Interviewer: The target is a DUF4936 family protein from Rubrivivax, with the sequence: MRRYVYYRVAEGEVGACAEAARAVIASLPFGVELLRRPETRDGLATLMEVHQAPDEDAATDAEARLAAALAPWIVGKRHVERFVPL

The starting antibody Fv, numbered sequentially along its heavy (H:) and light (L:) chains, is: VH: QITLKESGPTLVKPTQTLTLTCTVSGFSLTDVGVHWIRQPPGKALEWLGVIFILGKTKYNAAFMSRLTITKDNSKNQVVLTMNNMDPVDTATYYCARVNIKTDVLLYWGQGTLVTVSS VL: DIQMTQSPSSLSASVGDRVTITCKASQDIDDYLAWYQQKPGKAPKLLIYDASSRQTGVPDRFSGSGYGTDFTFTISSLQPEDIATYFCQQYYRKPLTFGQGTKLEIK

This is the structural model for those sequences.
């Protein structure tokens, strides 16, 4: 299962947010790739997490942990899109 | 059940420091942050600040110079400290937490009225 | 900071009336707007979140709409137990900010 999670962060806070995200990712039992959209809008960067979760329970746990840890930096909310292999 | 309860003094003299404790139950302070909000009698709610799961805080700039929020995860306690109290700081003080998925304030304590008077 | 301006400040209506309260944000907040009911001596109670979603257990007569800066809260048929003060609140950015409230009375 893949989850694509995107959210906005103030441009000056991207480094701190990414550091916090990487700390949680390092503790997960599966890989999460952290990306950024190249353009910014209104001083906000868009970040993307690509979750390679083995099952729904692992994915739900990872989302809860990342949402709680990154709450200081997120503007708006985390947007989650779920995909499975064809 | 998720609950939050404010405790501390109900009367404080001008210039004194207010210390309020929010005791939480039904959830862990390692899973979600806790906000402090106050409401002067007959007036709008004012957001004071928040402490997040790893201890980072954000404060309302209007109170930032005299406001500190701390927590003890093992005691399920979040502590508000506000220095140099003034009669205009008379208000009902609430602690609250969000629904994690929506980030909307959903769970509120009953509130505690703090009167600042000589 | 994002300022929330609520209108009207007070409102008197009859049981069965349709009641409308508006809230305007000083900048775009997408749909990160909540409506609360507060009765005297009580904490605020969440009614609407994400501008239009009803919180669990909230009666169907309560609704909200809007996106961006202009938001509307409606009680479709006013009931006696709806006497309260109603607040909007944005949660797009910190500091969280609240409207000044609308006192609703039954005439």
């Amino acid at each position: 299962m893949r989850r694509y999670v995107y959210y906005r962060v103030a441009e000056g806070e991207v480094g701190a947010c990414a550091e916090a995200a990487r700390a949680v990712i390092a503790s997960l039992p599966f890989g999460v790739e952290l990306l950024r959209r190249p353009e910014t809008r209104d001083g906000l960067a868009t970040l993307m997490e690509v979750h390679q979760a083995p099952d729904e329970d692992a994915a739900t746990d990872a989302e809860a942990r990342l949402a709680a840890a990154l709450a200081p930096w997120i503007v708006g909310k985390r947007h989650v899109e779920r995909f499975v292999p064809l | 059940q998720i609950t939050l309860k404010e405790s501390g003094p109900t009367l404080v003299k001008p210039t004194q420091t207010l210390t309020l404790t929010c005791t939480v139950s039904g959830f862990s302070l390692t899973d979600v942050g806790v906000h402090w909000i106050r409401q002067p009698p007959g007036k709008a709610l004012e957001w004071l600040g928040v402490i997040f799961i790893l201890g980072k805080t954000k404060y309302n700039a209007a109170f930032m110079s005299r406001l500190t929020i701390t927590k003890d995860n093992s005691k399920n306690q979040v502590v508000l400290t506000m220095n140099n109290m003034d009669p205009v700081d008379t208000a009902t003080y609430y602690c609250a937490r969000v629904n994690i998925k929506t980030d909307v304030l959903l769970y509120w304590g009953q509130g505690t009225l703090v009167t600042v008077s000589s | 900071d994002i300022q929330m301006t609520q209108s009207p400040s007070s409102l008197s209506a009859s049981v069965g009336d349709r009641v409308t309260i508006t809230c305007k944000a000083s900048q775009d907040i997408d749909d990160y707007l909540a409506w609360y009911q507060q009765k005297p001596g009580k904490a605020p109670k969440l009614l609407i979140y994400d501008a239009s979603s009803r919180q669990t257990g909230v009666p169907d007569r309560f609704s909200g709409s809007g996106y961006g800066t202009d938001f509307t809260f409606t009680i479709s048929s006013l009931q006696p137990e709806d006497i309260a003060t109603y607040f909007c609140q944005q949660y797009y950015r910190k500091p969280l900010t609240f409207g000044q409230g609308t006192k609703l009375e039954i005439k």

Nothing here is measured; all structures and effects on binding are model predictions.

What does H:Phe52→Leu do?

Designer: H:Phe52, in CDR-H2, rests against Ala71 and Pro72 in a helical part of the target. The predicted effect is strongly negative. The variant cannot be placed reliably, so its contacts are unknown, but leucine probably covers this small nonpolar patch less well than a flat ring. The starting sequence remains the working design.

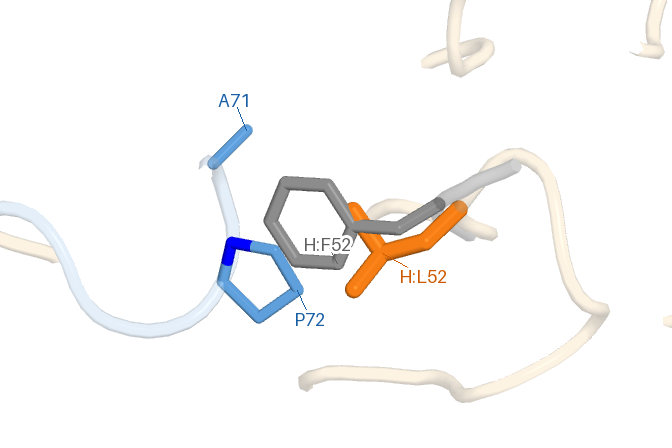
H:Phe52→Leu is laid onto the earlier design's pose, with the old side chain gray, the new one orange, and target Ala71 and Pro72 blue. The close-ups each come from a single predicted structure, whose polar contacts are dashed; the text follows the consensus of the predictions, so the two can differ.

Interviewer: What about L:Tyr32→Trp?

Designer: This CDR-L1 tyrosine lies against the target's loop residues Gly76 and Lys77 and hydrogen-bonds to the Lys77 backbone. The prediction is negative, with no dependable binding geometry. Tryptophan's larger ring system may be hard to fit so close to the target's main chain.

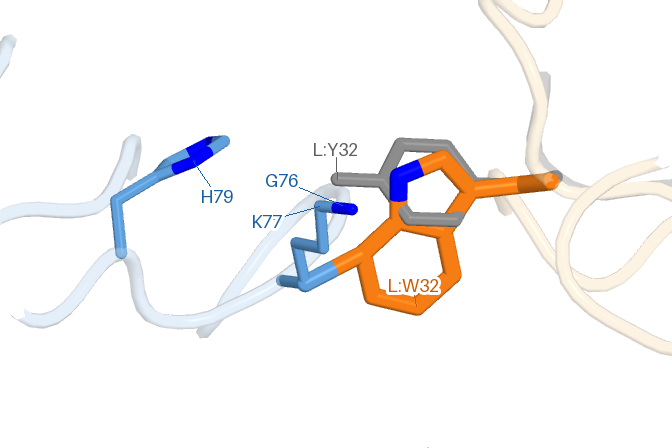
L:Tyr32→Trp is shown with target Gly76, Lys77 and His79.

Interviewer: And H:Asp31→Tyr?

Designer: The aspartate, in CDR-H1, only grazes target Ala68. The predicted effect is about neutral, and the change is not kept. Tyrosine makes the same marginal contact, which suggests that this position is too peripheral for charge or size to matter much.

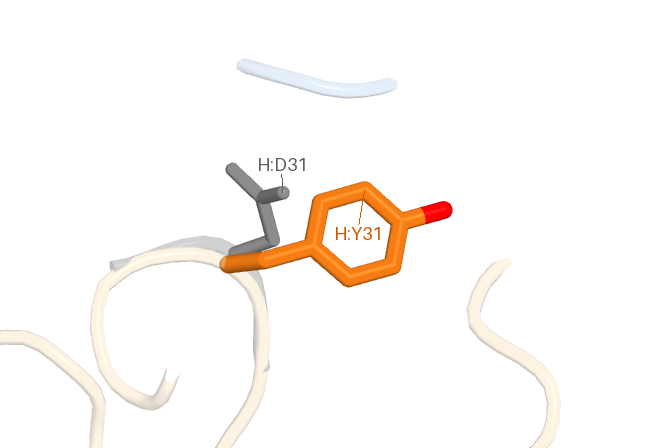
H:Asp31→Tyr is shown with no target residue near enough to be drawn.

Interviewer: How does L:Tyr32→Trp/L:Tyr92→Val fare?

Designer: Both tyrosines meet the same target loop. L:Tyr32 touches Gly76 and Lys77, while L:Tyr92, in CDR-L3, covers Val75 and Gly76 and shares a backbone-to-backbone hydrogen bond with Gly76. The pair has a negative predicted effect and gives no trustworthy pose. Tryptophan is already unfavorable alone, so this says little about valine.

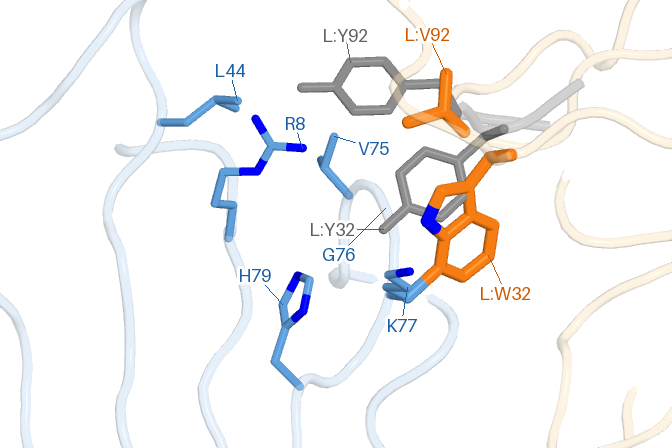
L:Tyr32→Trp/L:Tyr92→Val appears with target Arg8, Leu44, Val75, Gly76, Lys77 and His79.

Interviewer: What happens with H:Ile53→Trp?

Designer: This CDR-H2 isoleucine sits on the target's helical Ala68 and Ala69. Here the prediction is negative, and the new contacts are uncertain. Alanines let a partner approach a helix closely, so there may be too little room for a bulky indole.

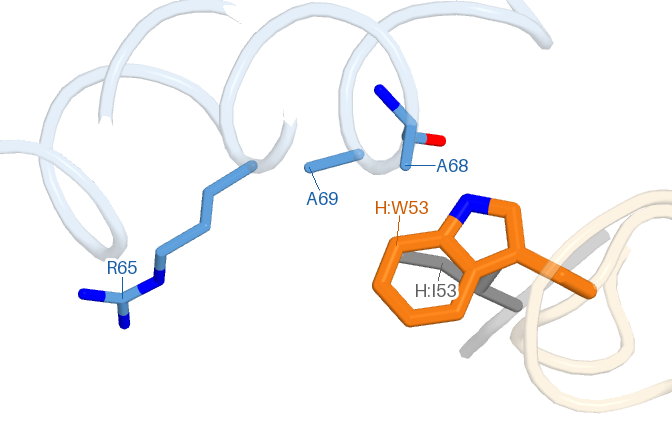
H:Ile53→Trp is drawn beside target Arg65, Ala68 and Ala69.

Interviewer: What does L:Asp50→Ala do?

Designer: L:Asp50, in CDR-L2, forms a salt bridge with target Lys77. Replacing it has a negative predicted effect. The model settles on no clear arrangement, but alanine cannot pair with a charge, so losing that bridge is the likely cost.

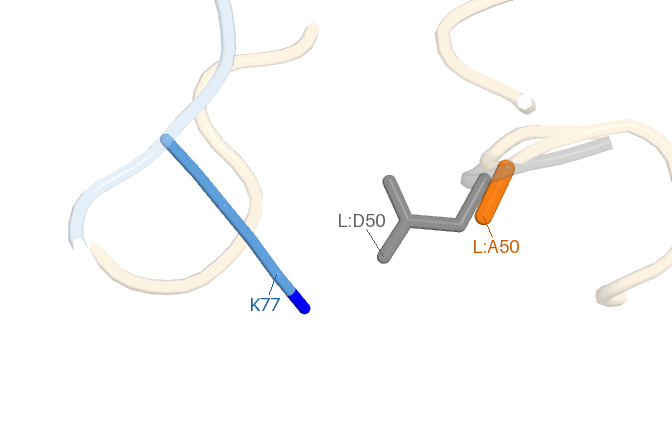
L:Asp50→Ala is shown with target Lys77.

Interviewer: And H:Phe52→Lys/H:Lys58→Phe?

Designer: The phenylalanine covers target Ala71 and Pro72, and H:Lys58, also in CDR-H2, hydrogen-bonds to the Pro72 backbone. The computed effect is strongly negative, with no reliable placement. Putting a charge where a ring meets a nonpolar surface is a plausible cause, although the two changes cannot be separated here.

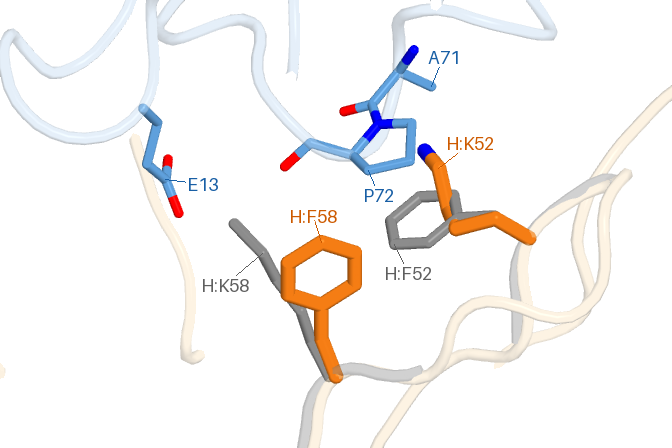
H:Phe52→Lys/H:Lys58→Phe is laid onto the earlier design's pose, with target Glu13, Ala71 and Pro72.

Interviewer: How about H:Ile53→Leu/L:Tyr92→Phe?

Designer: The isoleucine contacts target Ala68 and Ala69, and the tyrosine contacts target Val75 and Gly76. Together the changes come out negative in the prediction, and the pose is unresolved. Both are conservative, one moving a branch and the other removing a hydroxyl. Either could matter, and the contacts do not say which.

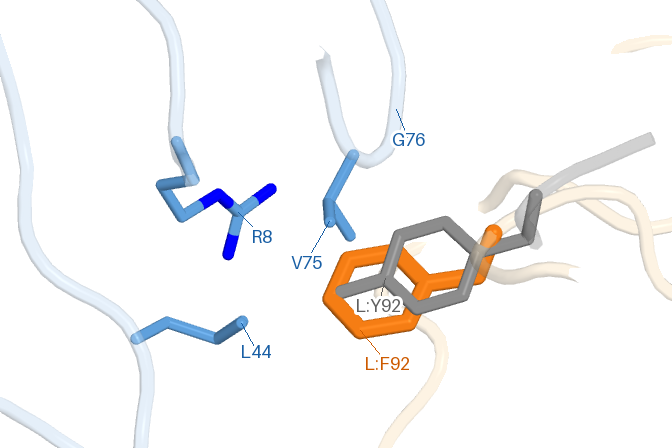
The L:Tyr92→Phe change appears with target Arg8, Leu44, Val75 and Gly76.

Interviewer: What comes of H:Lys58→Ile/L:Tyr92→Ile?

Designer: The lysine bonds to the backbone of target Pro72, and the tyrosine lies over target Val75 and Gly76. The predicted effect is roughly neutral, so the working design is still the starting one. H:Ile58 just brushes Pro72, while L:Ile92 loses the packing but keeps the backbone bond to Gly76. That bond needs no particular side chain, which may explain the tolerance, though the changes could also offset each other.

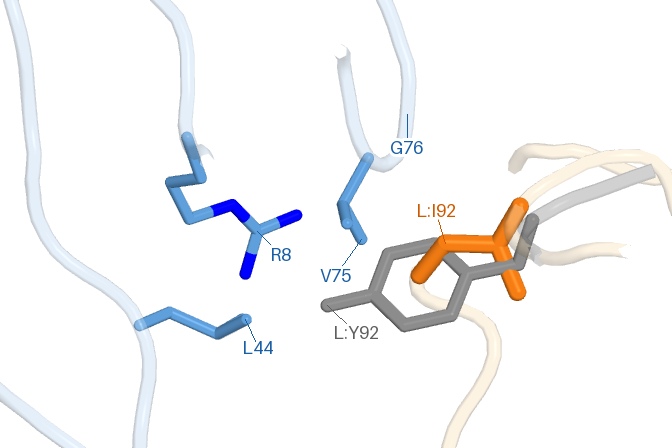
The L:Tyr92→Ile change is drawn with target Arg8, Leu44, Val75 and Gly76.

Interviewer: What about H:Asp103→Thr?

Designer: This CDR-H3 aspartate makes only glancing contact with target Gly76. The predicted effect is positive, and the variant becomes the working design. Threonine lightly touches Gly76 and Lys77, too little to explain the gain. Possibly a neutral side chain is easier to shield from water at the interface edge than a carboxylate with no salt bridge to the target.

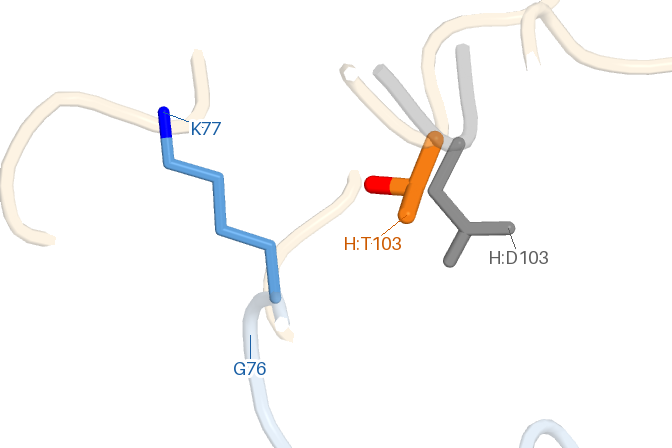
H:Asp103→Thr is shown beside target Gly76 and Lys77.

Interviewer: On that background, what does L:Asp50→Gly/L:Tyr92→Ile do?

Designer: The aspartate pairs with target Lys77, and the tyrosine rests on target Val75 and Gly76. The prediction is strongly negative, leaving no credible pose. Since L:Ile92 is tolerated in another pairing and L:Asp50→Ala is unfavorable alone, suspicion falls on the lost salt bridge, perhaps with added loop flexibility from glycine. This variant does not isolate that cause.

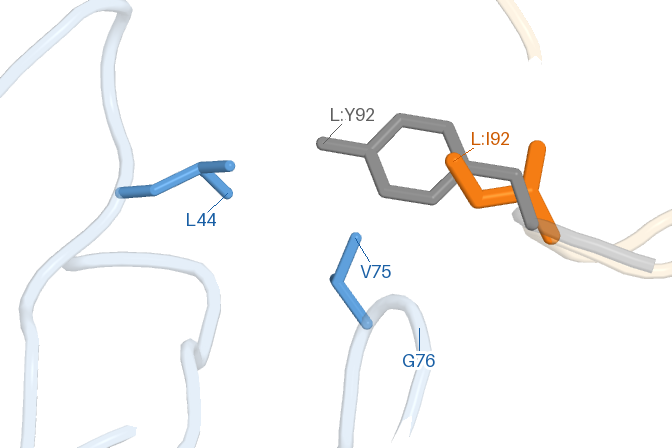
The L:Tyr92→Ile change appears with target Leu44, Val75 and Gly76.

Interviewer: And L:Tyr32→Asn?

Designer: In the working design, the tyrosine lies against target Gly76 and Lys77 and hydrogen-bonds to the Lys77 backbone and to target His79. The predicted effect is strongly positive, and the change is carried forward. Asparagine touches Gly76 and hydrogen-bonds to its backbone, while neighboring L:Asp31 gains a salt bridge with Lys77. A smaller side chain may give that charge pair room to form.

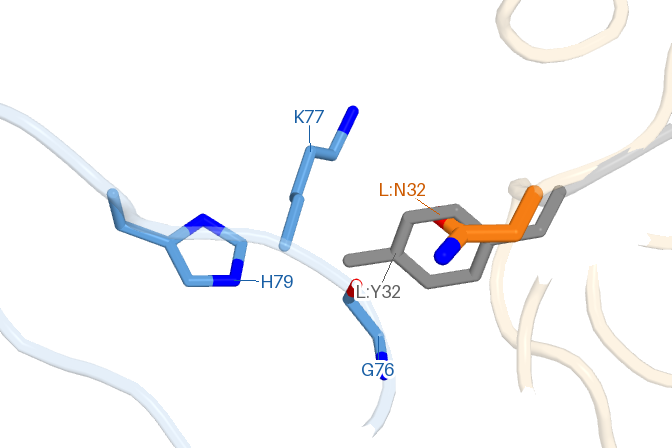
L:Tyr32→Asn is drawn with target Gly76, Lys77 and His79.

Interviewer: How does H:Phe52→Ile compare?

Designer: The ring still sits on target Ala71 and Pro72. Exchanging it has a negative predicted effect, so phenylalanine stays. Isoleucine instead meets target Ala69, Pro72 and Trp73. H:Lys56 leaves Pro72 and pairs with target Glu19, H:Lys58 pairs with target Glu13, and L:Asn32 gains a hydrogen bond to target Lys77. These added polar contacts apparently fail to make up for the ring's fit.

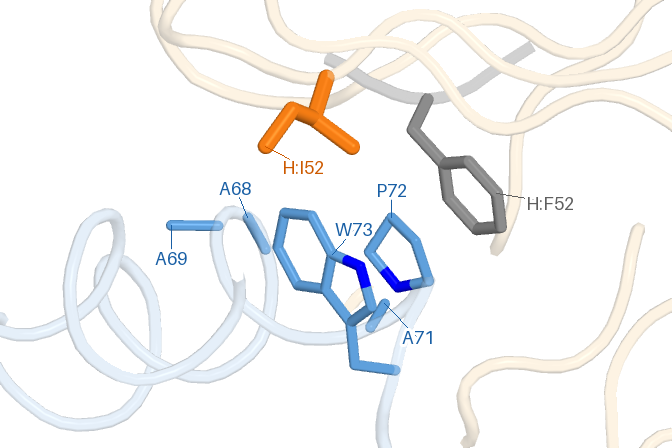
H:Phe52→Ile is shown with target Ala68, Ala69, Ala71, Pro72 and Trp73.

Interviewer: What happens with H:Phe52→Trp/L:Asn32→Val?

Designer: Phenylalanine contacts target Ala71 and Pro72, and asparagine contacts and hydrogen-bonds to target Gly76. The prediction is positive, and both changes enter the working design. Tryptophan covers the same two helical residues, valine rests against target Lys77, and H:Lys58 loses its bond to the Pro72 backbone. A broader ring may suit the proline, and valine may suit the lysine's hydrocarbon stem, but neither change can be credited alone.

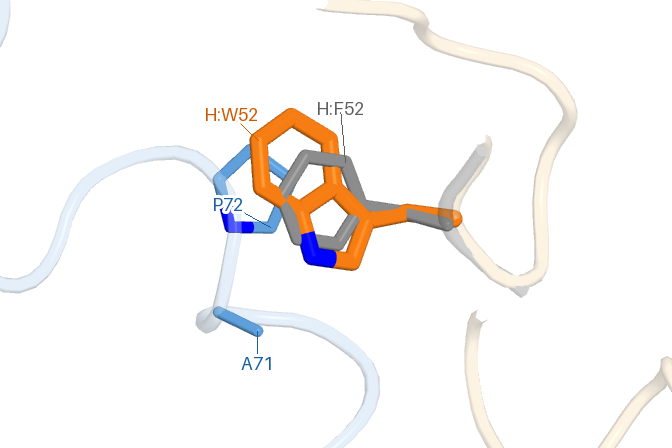
The H:Phe52→Trp change appears beside target Ala71 and Pro72.

Interviewer: What does L:Val32→Leu do?

Designer: Valine leans on target Lys77. Lengthening it gives a negative predicted effect, so valine is retained. Leucine reaches both Gly76 and Lys77, but the salt bridge between L:Asp50 and Lys77 disappears. The extra bulk seems to disturb a charge pair worth more than the added contact.

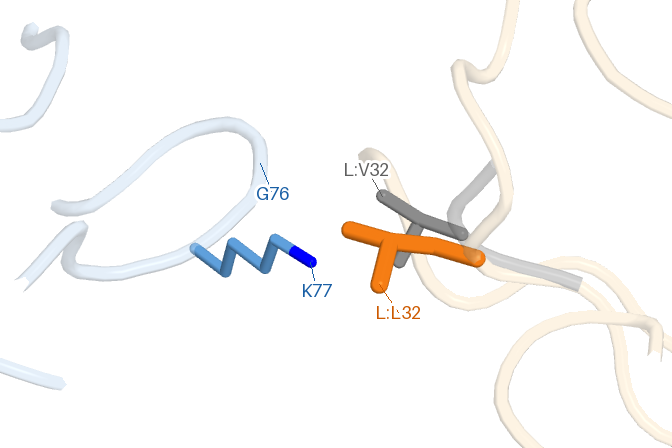
L:Val32→Leu is drawn with target Gly76 and Lys77.

Interviewer: Which design ranks highest overall?

Designer: The one carrying H:Phe52→Trp/H:Asp103→Thr/L:Tyr32→Val. Relative to the start, the predicted effect is strongly positive, and the interface is modelled with confidence. Its sequence is: VH: QITLKESGPTLVKPTQTLTLTCTVSGFSLTDVGVHWIRQPPGKALEWLGVIWILGKTKYNAAFMSRLTITKDNSKNQVVLTMNNMDPVDTATYYCARVNIKTTVLLYWGQGTLVTVSS VL: DIQMTQSPSSLSASVGDRVTITCKASQDIDDVLAWYQQKPGKAPKLLIYDASSRQTGVPDRFSGSGYGTDFTFTISSLQPEDIATYFCQQYYRKPLTFGQGTKLEIK

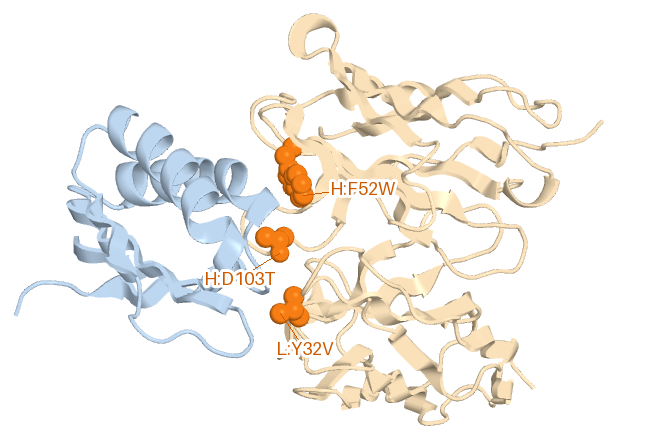
The whole final complex shows the target in pale blue and the binder in pale orange, with side chains that differ from the start as orange spheres.

Interviewer: What does this target want from a binder?

Designer: On the target's helical patch, the predictions favor well-fitted nonpolar contact: an aromatic ring at H:52 over Ala71 and Pro72, and isoleucine at H:53 over Ala68 and Ala69, with H:Lys56 lying along Pro72 and Trp73.

Around the target's loop, they favor a compact residue at L:32, valine or asparagine, with L:Asp31 and L:Asp50 pairing with Lys77, and threonine over aspartate at H:103. L:Tyr92 supplies a backbone bond to target Gly76 and joins L:Arg93 against target Val75, while L:Asp30 pairs with target Arg8.

The predictions argue against aliphatic replacements at H:52, tryptophan at H:53, removing the acid at L:50, and side chains at L:32 large enough to crowd the target's Lys77.